The starting design is a minibinder of 63 residues that lays two helices against TsaE, a tRNA threonylcarbamoyladenosine biosynthesis protein from an unclassified Lysobacter.

Target sequence: MDKFLPNPEATDAFAESLARTQQSPALIWLKGDLGAGKSAFSRAYLRTLGVTGAIKSPTYTLVELYALPDGRQAAHLDLYRLAGPDDVEFLGLPDRASLHIALIEWPEQGAIALGAPDLQIELSMQGEGRDARLTAMNPAAQAWLLRAESALAAL

Starting design: MTLEERKLIRIDELINAFLSRQRSLLRQYRAAGGGDRRQRELKQQAADANLAIRAAVHAVQDQ

In silico complex, binder last:
């Protein structure tokens, strides 16, 4: 699925529609260069799930964990500093089943050690906006993208 | 040196030490021939270190 996001508000709205229509635990790979909007997407996603406190960049911590209202957690990762899957394998994250969502920036640095993604989202600059390429990695994720698009169109 | 520069240097030191520890735990994990108990203990040590590094980095950031 290819989508053009003309401004930051459009990025926020799409992140919100995905977060609101997520029905099962998921792992998202966020690809794109510095400044492509990965962190803005992640922040909007987390706010939609009910995170109310400070949302700190994981650039330096590698991992940030947030408690969700339903008792599960959300993880926000930045793997840029890591050298490969070995570094990721022993980060010491909670089991994937305890996480509602994992938002992984720079997945190329070894995110496969955490398992296959449900969605891959590649953000790139296009003029004043962003091009988003969304790839569903399984049938449930494909249905998720369709629900998110329907939810966004209803707004 | 500014306060922000001192913070980044300290954070870099903490993260490098954390990664060195996690790499050592992985080597021990792969070398473990004693079955599931030792490997579970090493995974728990990795999880404990992950919790500690976030707290340490947040403490530096909040100074």
């Amino acid at each position: 699925m290819d989508k053009f996001l003309p401004n930051p508000e459009a990025t926020d709205a799409f992140a919100e529609s995905l977060a609101r229509t997520q029905q099962s635990p998921a792992l998202i790979w966020l690809k794109g260069d510095l400044g492509a909007g990965k962190s803005a997407f992640s922040r909007a996603y987390l706010r939609t799930l009910g995170v109310t406190g400070a949302i700190k960049s994981p650039t330096y911590t590698l991992v940030e964990l947030y408690a969700l209202p339903d008792g599960r957690q959300a993880a926000h990762l930045d793997l840029y500093r890591l050298a490969g899957p070995d570094d990721v394998e022993f980060l010491g994250l909670p089991d994937r089943a305890s996480l509602h969502i994992a938002l992984i920036e720079w997945p190329e640095q070894g995110a496969i050690a955490l398992g296959a993604p449900d969605l891959q989202i590649e953000l790139s600059m296009q003029g004043e906006g962003r091009d988003a390429r969304l790839t569903a990695m399984n049938p449930a994720a494909q249905a998720w993208l369709l629900r998110a698009e329907s939810a966004l169109a209803a707004l | 040196m500014t306060l922000e520069e001192r913070k980044l240097i300290r954070i870099d030191e903490l993260i490098n030490a954390f990664l060195s520890r996690q790499r050592s735990l992985l080597r021990q994990y792969r070398a473990a021939g004693g079955g599931d108990r030792r490997q579970r203990e090493l995974k728990q040590q990795a999880a404990d270190a992950n919790l500690a590094i976030r707290a340490a980095v947040h403490a530096v950031q909040d100074q």

The binder's first helix runs from the target's Y60 past R81 to a short helix bearing D86, D87, E89 and F90. Its second helix runs back from F90, past the target's loop at L91 and G92 and strand at V63 to L65, to K56. All structures and binding changes here are computed by structure prediction, not measured in the lab. Substitutions are always in the binder.

In the first helix, L8 rests on the target's Y60 and F18 on its L62. Is L8Q/F18L expected to keep, gain or lose binding? It is likely to lose a great deal. No reliable pose emerges, so there are no new contacts to inspect. A polar glutamine and a smaller leucine may both weaken hydrophobic packing, but their effects cannot be separated.

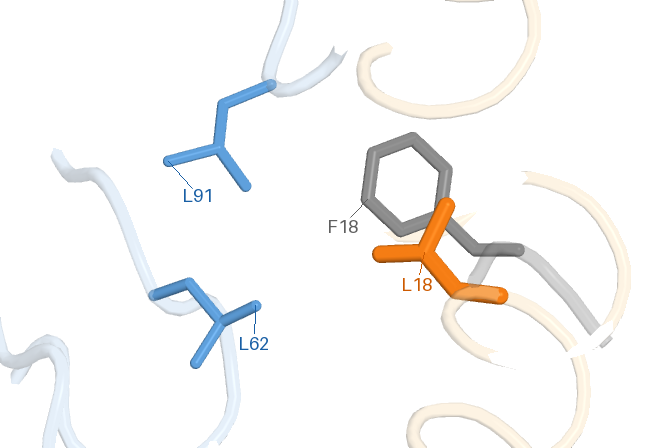
F18L near target L62 and L91, with the old side chain gray, the new one orange and target residues blue. In every panel, a dashed line is a polar contact in that particular model; only those that persist from model to model count as bonds in the text.

L25 lies against the target's F90. Is L25F harmful or helpful to the modelled complex? Harmful. The new ring still meets F90, but binder K43 loses that residue and binder R54 loses target L65. The extra bulk may nudge the second helix in this particular design.

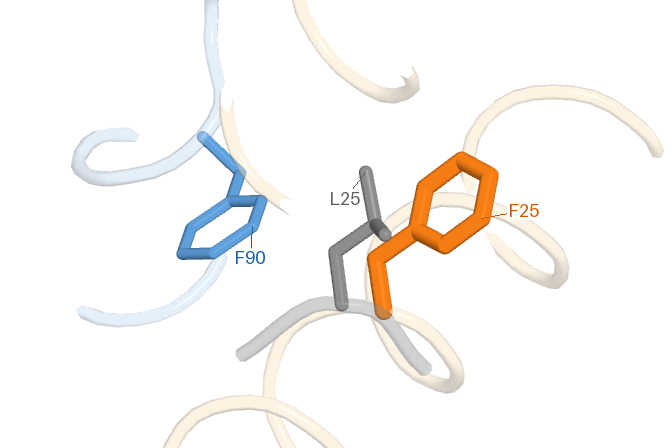
L25F beside target F90.

R30 forms salt bridges with the target's D86 and E89. Suppose R30L were present: would we predict a poorer binder? Yes, a far poorer one, with no dependable pose. Leucine cannot pair with carboxylates, so this lone substitution suggests that a positive charge here helps hold the binder in place.

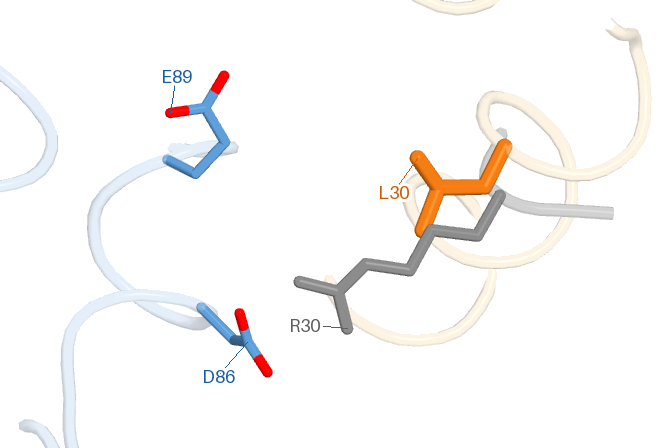
R30L with target D86 and E89.

I15 touches the target's Y60 and R81, while L42 only grazes its F90. What should we expect of I15L/L42I? Binding is likely to hold. L15 adds target L62 to its neighbors and I42 settles against F90, but exchanging such similar side chains seems to matter little.

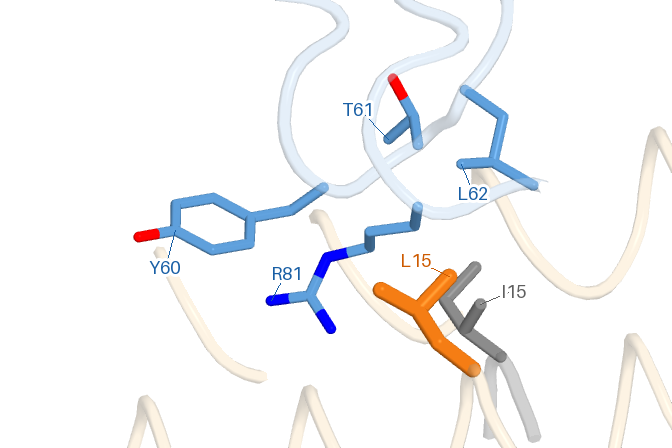
I15L among target Y60, T61, L62 and R81.

Y29 leans on the target's F90, and V57 on its T61. Does Y29F/V57T help or harm? The prediction is harm. Both keep their partners, yet the surroundings shift. Binder I15 trades target Y60 for T61, F18 and K43 lose their packing, and N50 gains a hydrogen bond to the backbone of target F90. Removing one hydroxyl and adding another may alter how the helices sit.

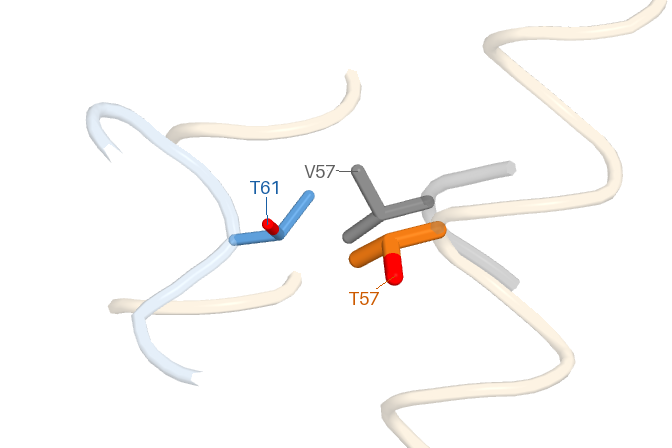
V57T next to target T61.

I53, in the second helix, has no consistent contact with the target. Would I53F make a poorer binder? No, a far better one is predicted. The phenylalanine reaches the target's T61 and L62, probably burying loop surface that isoleucine was too short to cover. This variant becomes the best design so far, and we build on it.

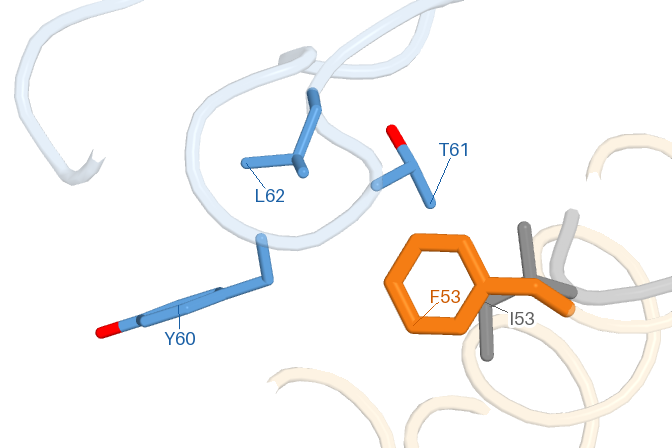
I53F with target Y60, T61 and L62.

Q22 now hydrogen-bonds to the backbone of the target's F90 and L91, R23 pairs with its D87, and L25 touches F90. Will Q22F/R23H/L25R keep, gain or lose binding? A large loss is likely. F22 contacts target D87, F90 and L91 without those backbone bonds, H23 offers D87 a hydrogen bond in place of a salt bridge, and R25 stays on F90. Binder R30 also gives up target E89 to K43. Weakened polar anchoring is a plausible cause.

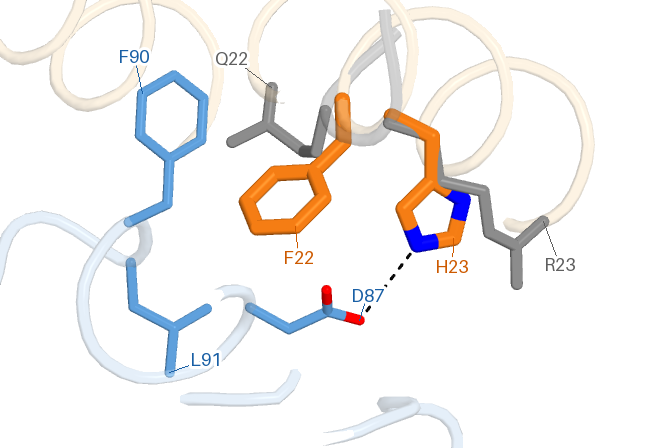
Q22F and R23H near target D87, F90 and L91, with the old binder laid onto the new pose.

L25 and K43 both flank the target's F90, and V57 covers its Y60 and T61. Is L25D/K43F/V57L helpful or harmful? Very harmful, by prediction. Each keeps its partners, but binder Q22 loses its bond to target L91, and N50 and R54 lose some packing. Aspartate beside an aromatic ring and an acidic helix looks unfavorable, though either larger side chain could also contribute.

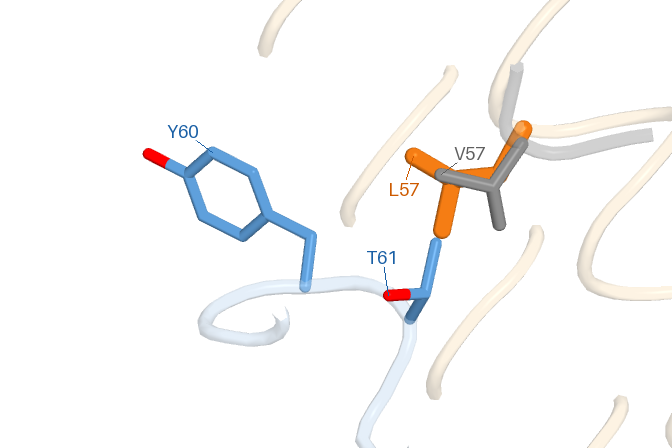
V57L against target Y60 and T61.

Return to L25, still on the target's F90. Suppose L25F were present alongside F53: would predicted binding be poorer? No, about as good as before. F25 meets F90, and this time the other contacts survive. Perhaps F53 steadies the second helix. The same substitution can fare differently in different backgrounds.

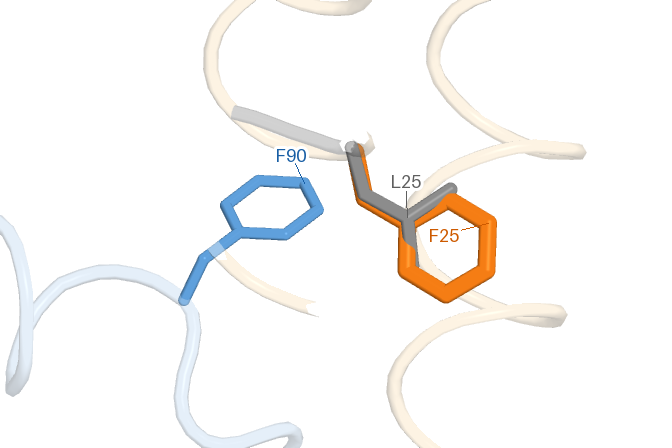
L25F and target F90.

L19 sits on the target's L82, while R21 has no regular partner on the target. Where does L19M/R21K leave binding? Likely where it was. M19 retains L82 and extends to target D87, and K21 remains clear of the interface. Both preserve the original chemistry, which probably explains the tolerance.

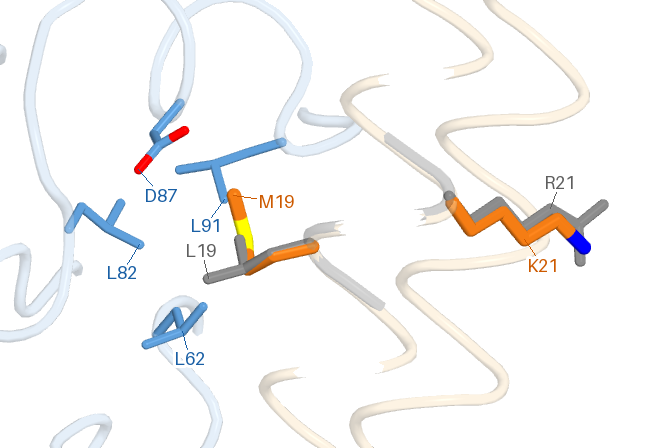
L19M and R21K, shown with target L62, L82, D87 and L91.

L26 spans the target's D86, E89 and F90, R54 lies along its T61, V63 and L65, and binder Q61 brushes its Y60. Is L26V/R54N/Q61I a help or a hindrance? A hindrance, in the model. V26 reaches only F90, N54 trades packing for hydrogen bonds to E64 and the V63 backbone, and I61 remains marginal. Binder Q22 also loses its bond to target L91. The new hydrogen bonds may not repay the surface that shorter side chains uncover.

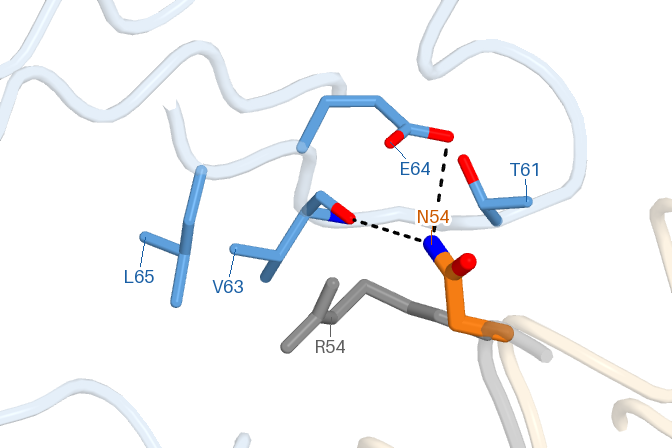
R54N beside target T61, V63, E64 and L65.

L42 skims the target's F90, and F53 covers its T61 and L62. With L42F/F53E, would we expect a poorer binder? Yes, much poorer. F42 gains target E89 and F90, but E53 scarcely reaches Y60 and T61, and binder Q22 loses its bond to the F90 backbone. Given what F53 achieved alone, replacing its ring with a charge is the likeliest cause.

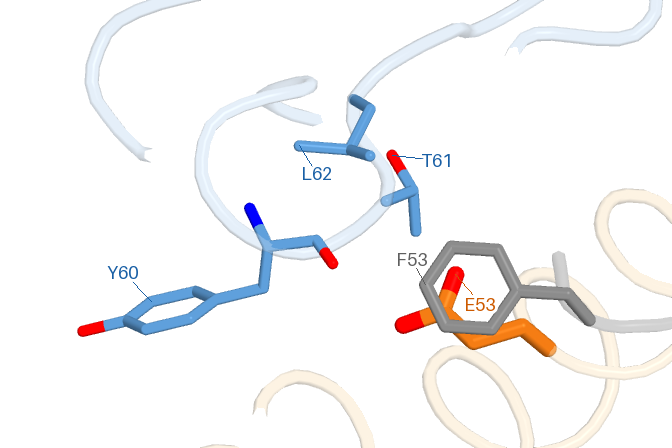
F53E with target Y60, T61 and L62.

L8 meets the target's Y60, and R54 stretches over its T61, V63 and L65. Should L8F/R54L keep, gain or lose binding? It is likely to lose heavily. F8 stays on Y60, while L54 holds only T61. Uncovering the target's strand may be costly, although the larger ring at position 8 could be responsible too.

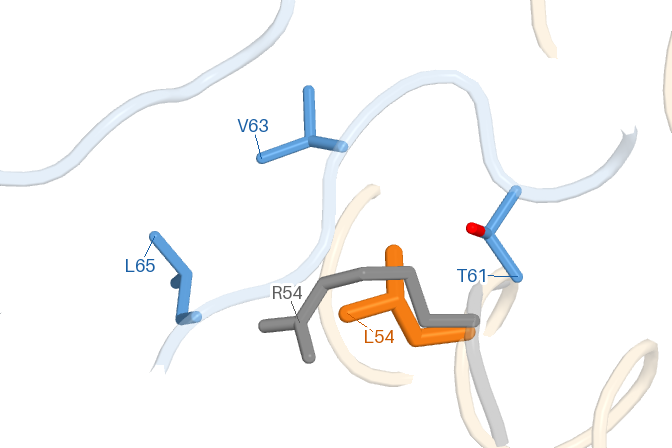
R54L near target T61, V63 and L65.

L26 contacts the target's D86, E89 and F90, and A47 is just within reach of its G92. Is L26R/A47Y harmful or helpful? Neither; the prediction is roughly neutral. R26 lies on D86 and F90 without forming a salt bridge, and Y47 finds target P94. The two may offset each other, or both may matter little.

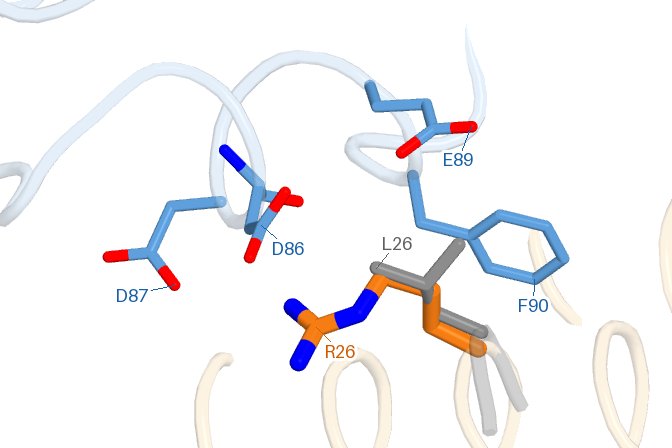
L26R among target D86, D87, E89 and F90.

Take A47 again, at the fringe of the target's G92, with N50, which touches G92 and hydrogen-bonds to the target's L91 backbone. Would A47Y/N50L be a poorer binder? No, it is predicted to be a better one. Y47 rests on target P94, and L50 bridges V63 and G92. Binder R54 swaps its packing on V63 and L65 for a hydrogen bond to the V63 backbone and a salt bridge with E64. Nonpolar coverage here seems to outweigh the lost asparagine bond, though neither substitution is tested alone. Both enter the best design so far.

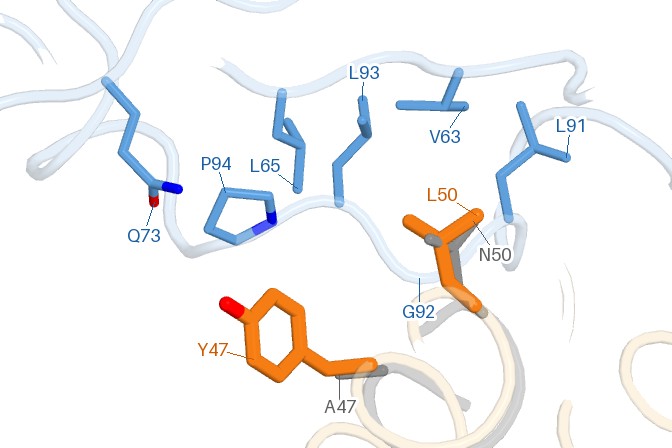
N50L and A47Y with target V63, L65, Q73, L91, G92, L93 and P94.

I15 now touches the target's Y60, L51 hardly reaches its L65, and R54 rests on T61 while bonding to V63 and E64. What is expected of I15H/L51M/R54I? A likely gain in binding. H15 lies against target L62 and R81, M51 covers L65, I54 contacts T61 and V63, and binder L50 extends to target L93. Unlike the earlier variants that removed R54, this one has nonpolar side chains over both V63 and L65, which may make the arginine dispensable. All three substitutions are carried forward.

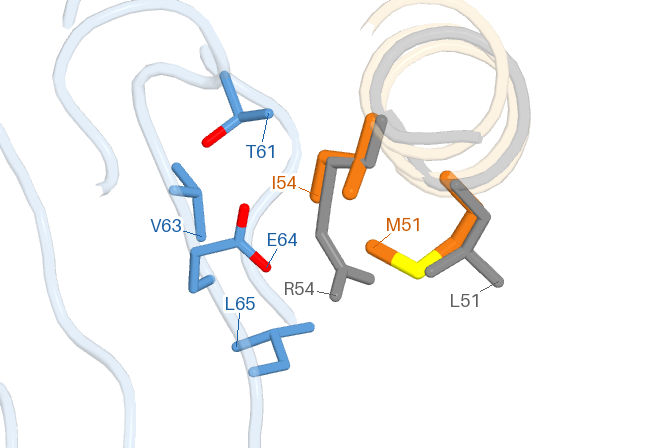
R54I and L51M along target T61, V63, E64 and L65.

L26 still spans the target's D86, E89 and F90, and A46 also touches F90. Does L26M/A46S help or harm the modelled complex? Neither. M26 keeps only F90, while S46 retains F90 and adds a hydrogen bond to the target's G92 backbone. A small loss and a small gain may cancel.

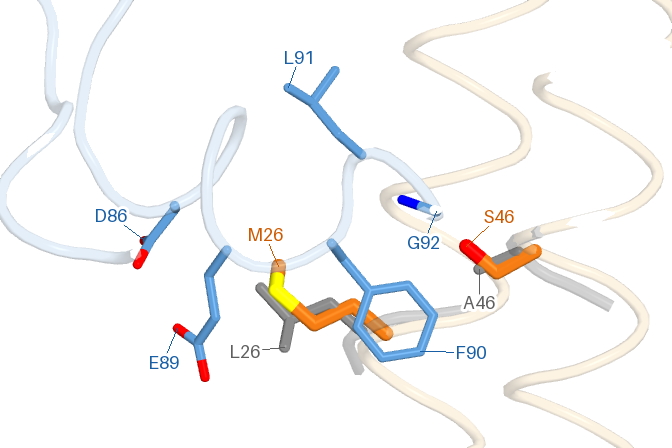
L26M and A46S around target D86, E89, F90, L91 and G92.

H15 sits against the target's L62 and R81. Suppose H15F were present: would predicted binding suffer? No, it stays about the same. F15 keeps both partners and adds target L82, so histidine's polar atoms appear unnecessary here.

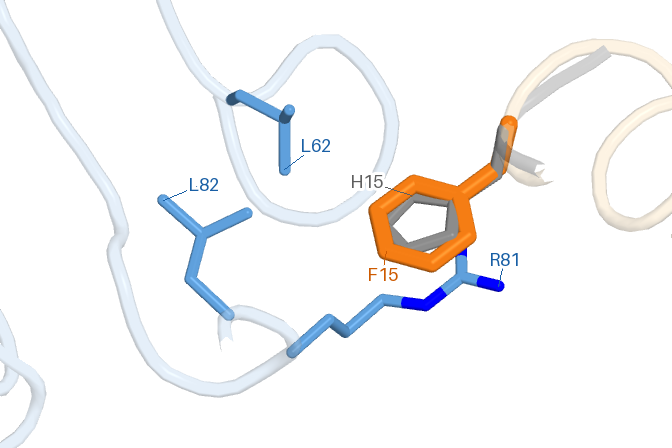
H15F with target L62, R81 and L82.

The best design overall therefore carries I15H/A47Y/N50L/L51M/I53F/R54I. It is predicted to bind far better than the starting design, with a confidently modelled interface.

Final design: MTLEERKLIRIDELHNAFLSRQRSLLRQYRAAGGGDRRQRELKQQAYDALMAFIAAVHAVQDQ

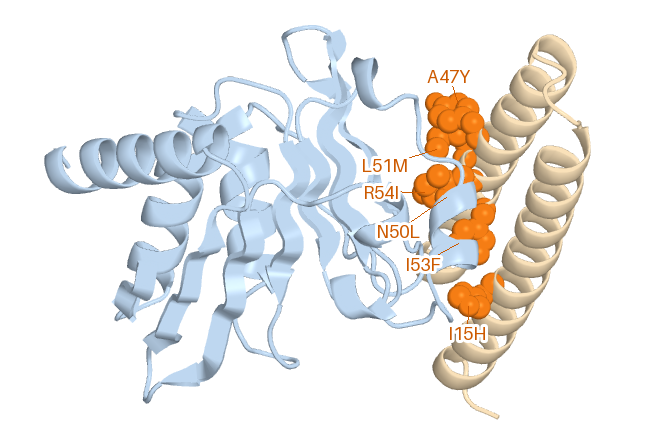
The whole final complex, with the target pale blue, the binder pale orange and side chains that differ from the start as orange spheres.

What, then, does this target want? The predictions favor a broad, mostly nonpolar face on the binder's second helix. The clearest evidence is for an aromatic ring at position 53, over the target's T61 and L62. Beside it, Y47, L50, M51 and I54 cover the target's V63, L65 and G92 to P94, though their support comes only from combined substitutions.

On the first helix, the predictions favor a positive charge at position 30, facing the target's D86 and E89. The best design also retains binder D12 against target R81, R23 against D87, and Q22 bonded to the backbone of F90 and L91. Binder L25, L26 and Y29 surround target F90, while L8 and F18 cover target Y60 and L62. Positions 15 and 19 tolerate some variety among sizeable, uncharged side chains.

The predictions argue most directly against replacing R30 with leucine. Less directly, they argue against charges at positions 25 or 53, removing the polar anchors at 22 and 23, and shortening R54 without otherwise covering the target's strand. An added contact is no guarantee of progress, since several variants gain one with no predicted gain in binding.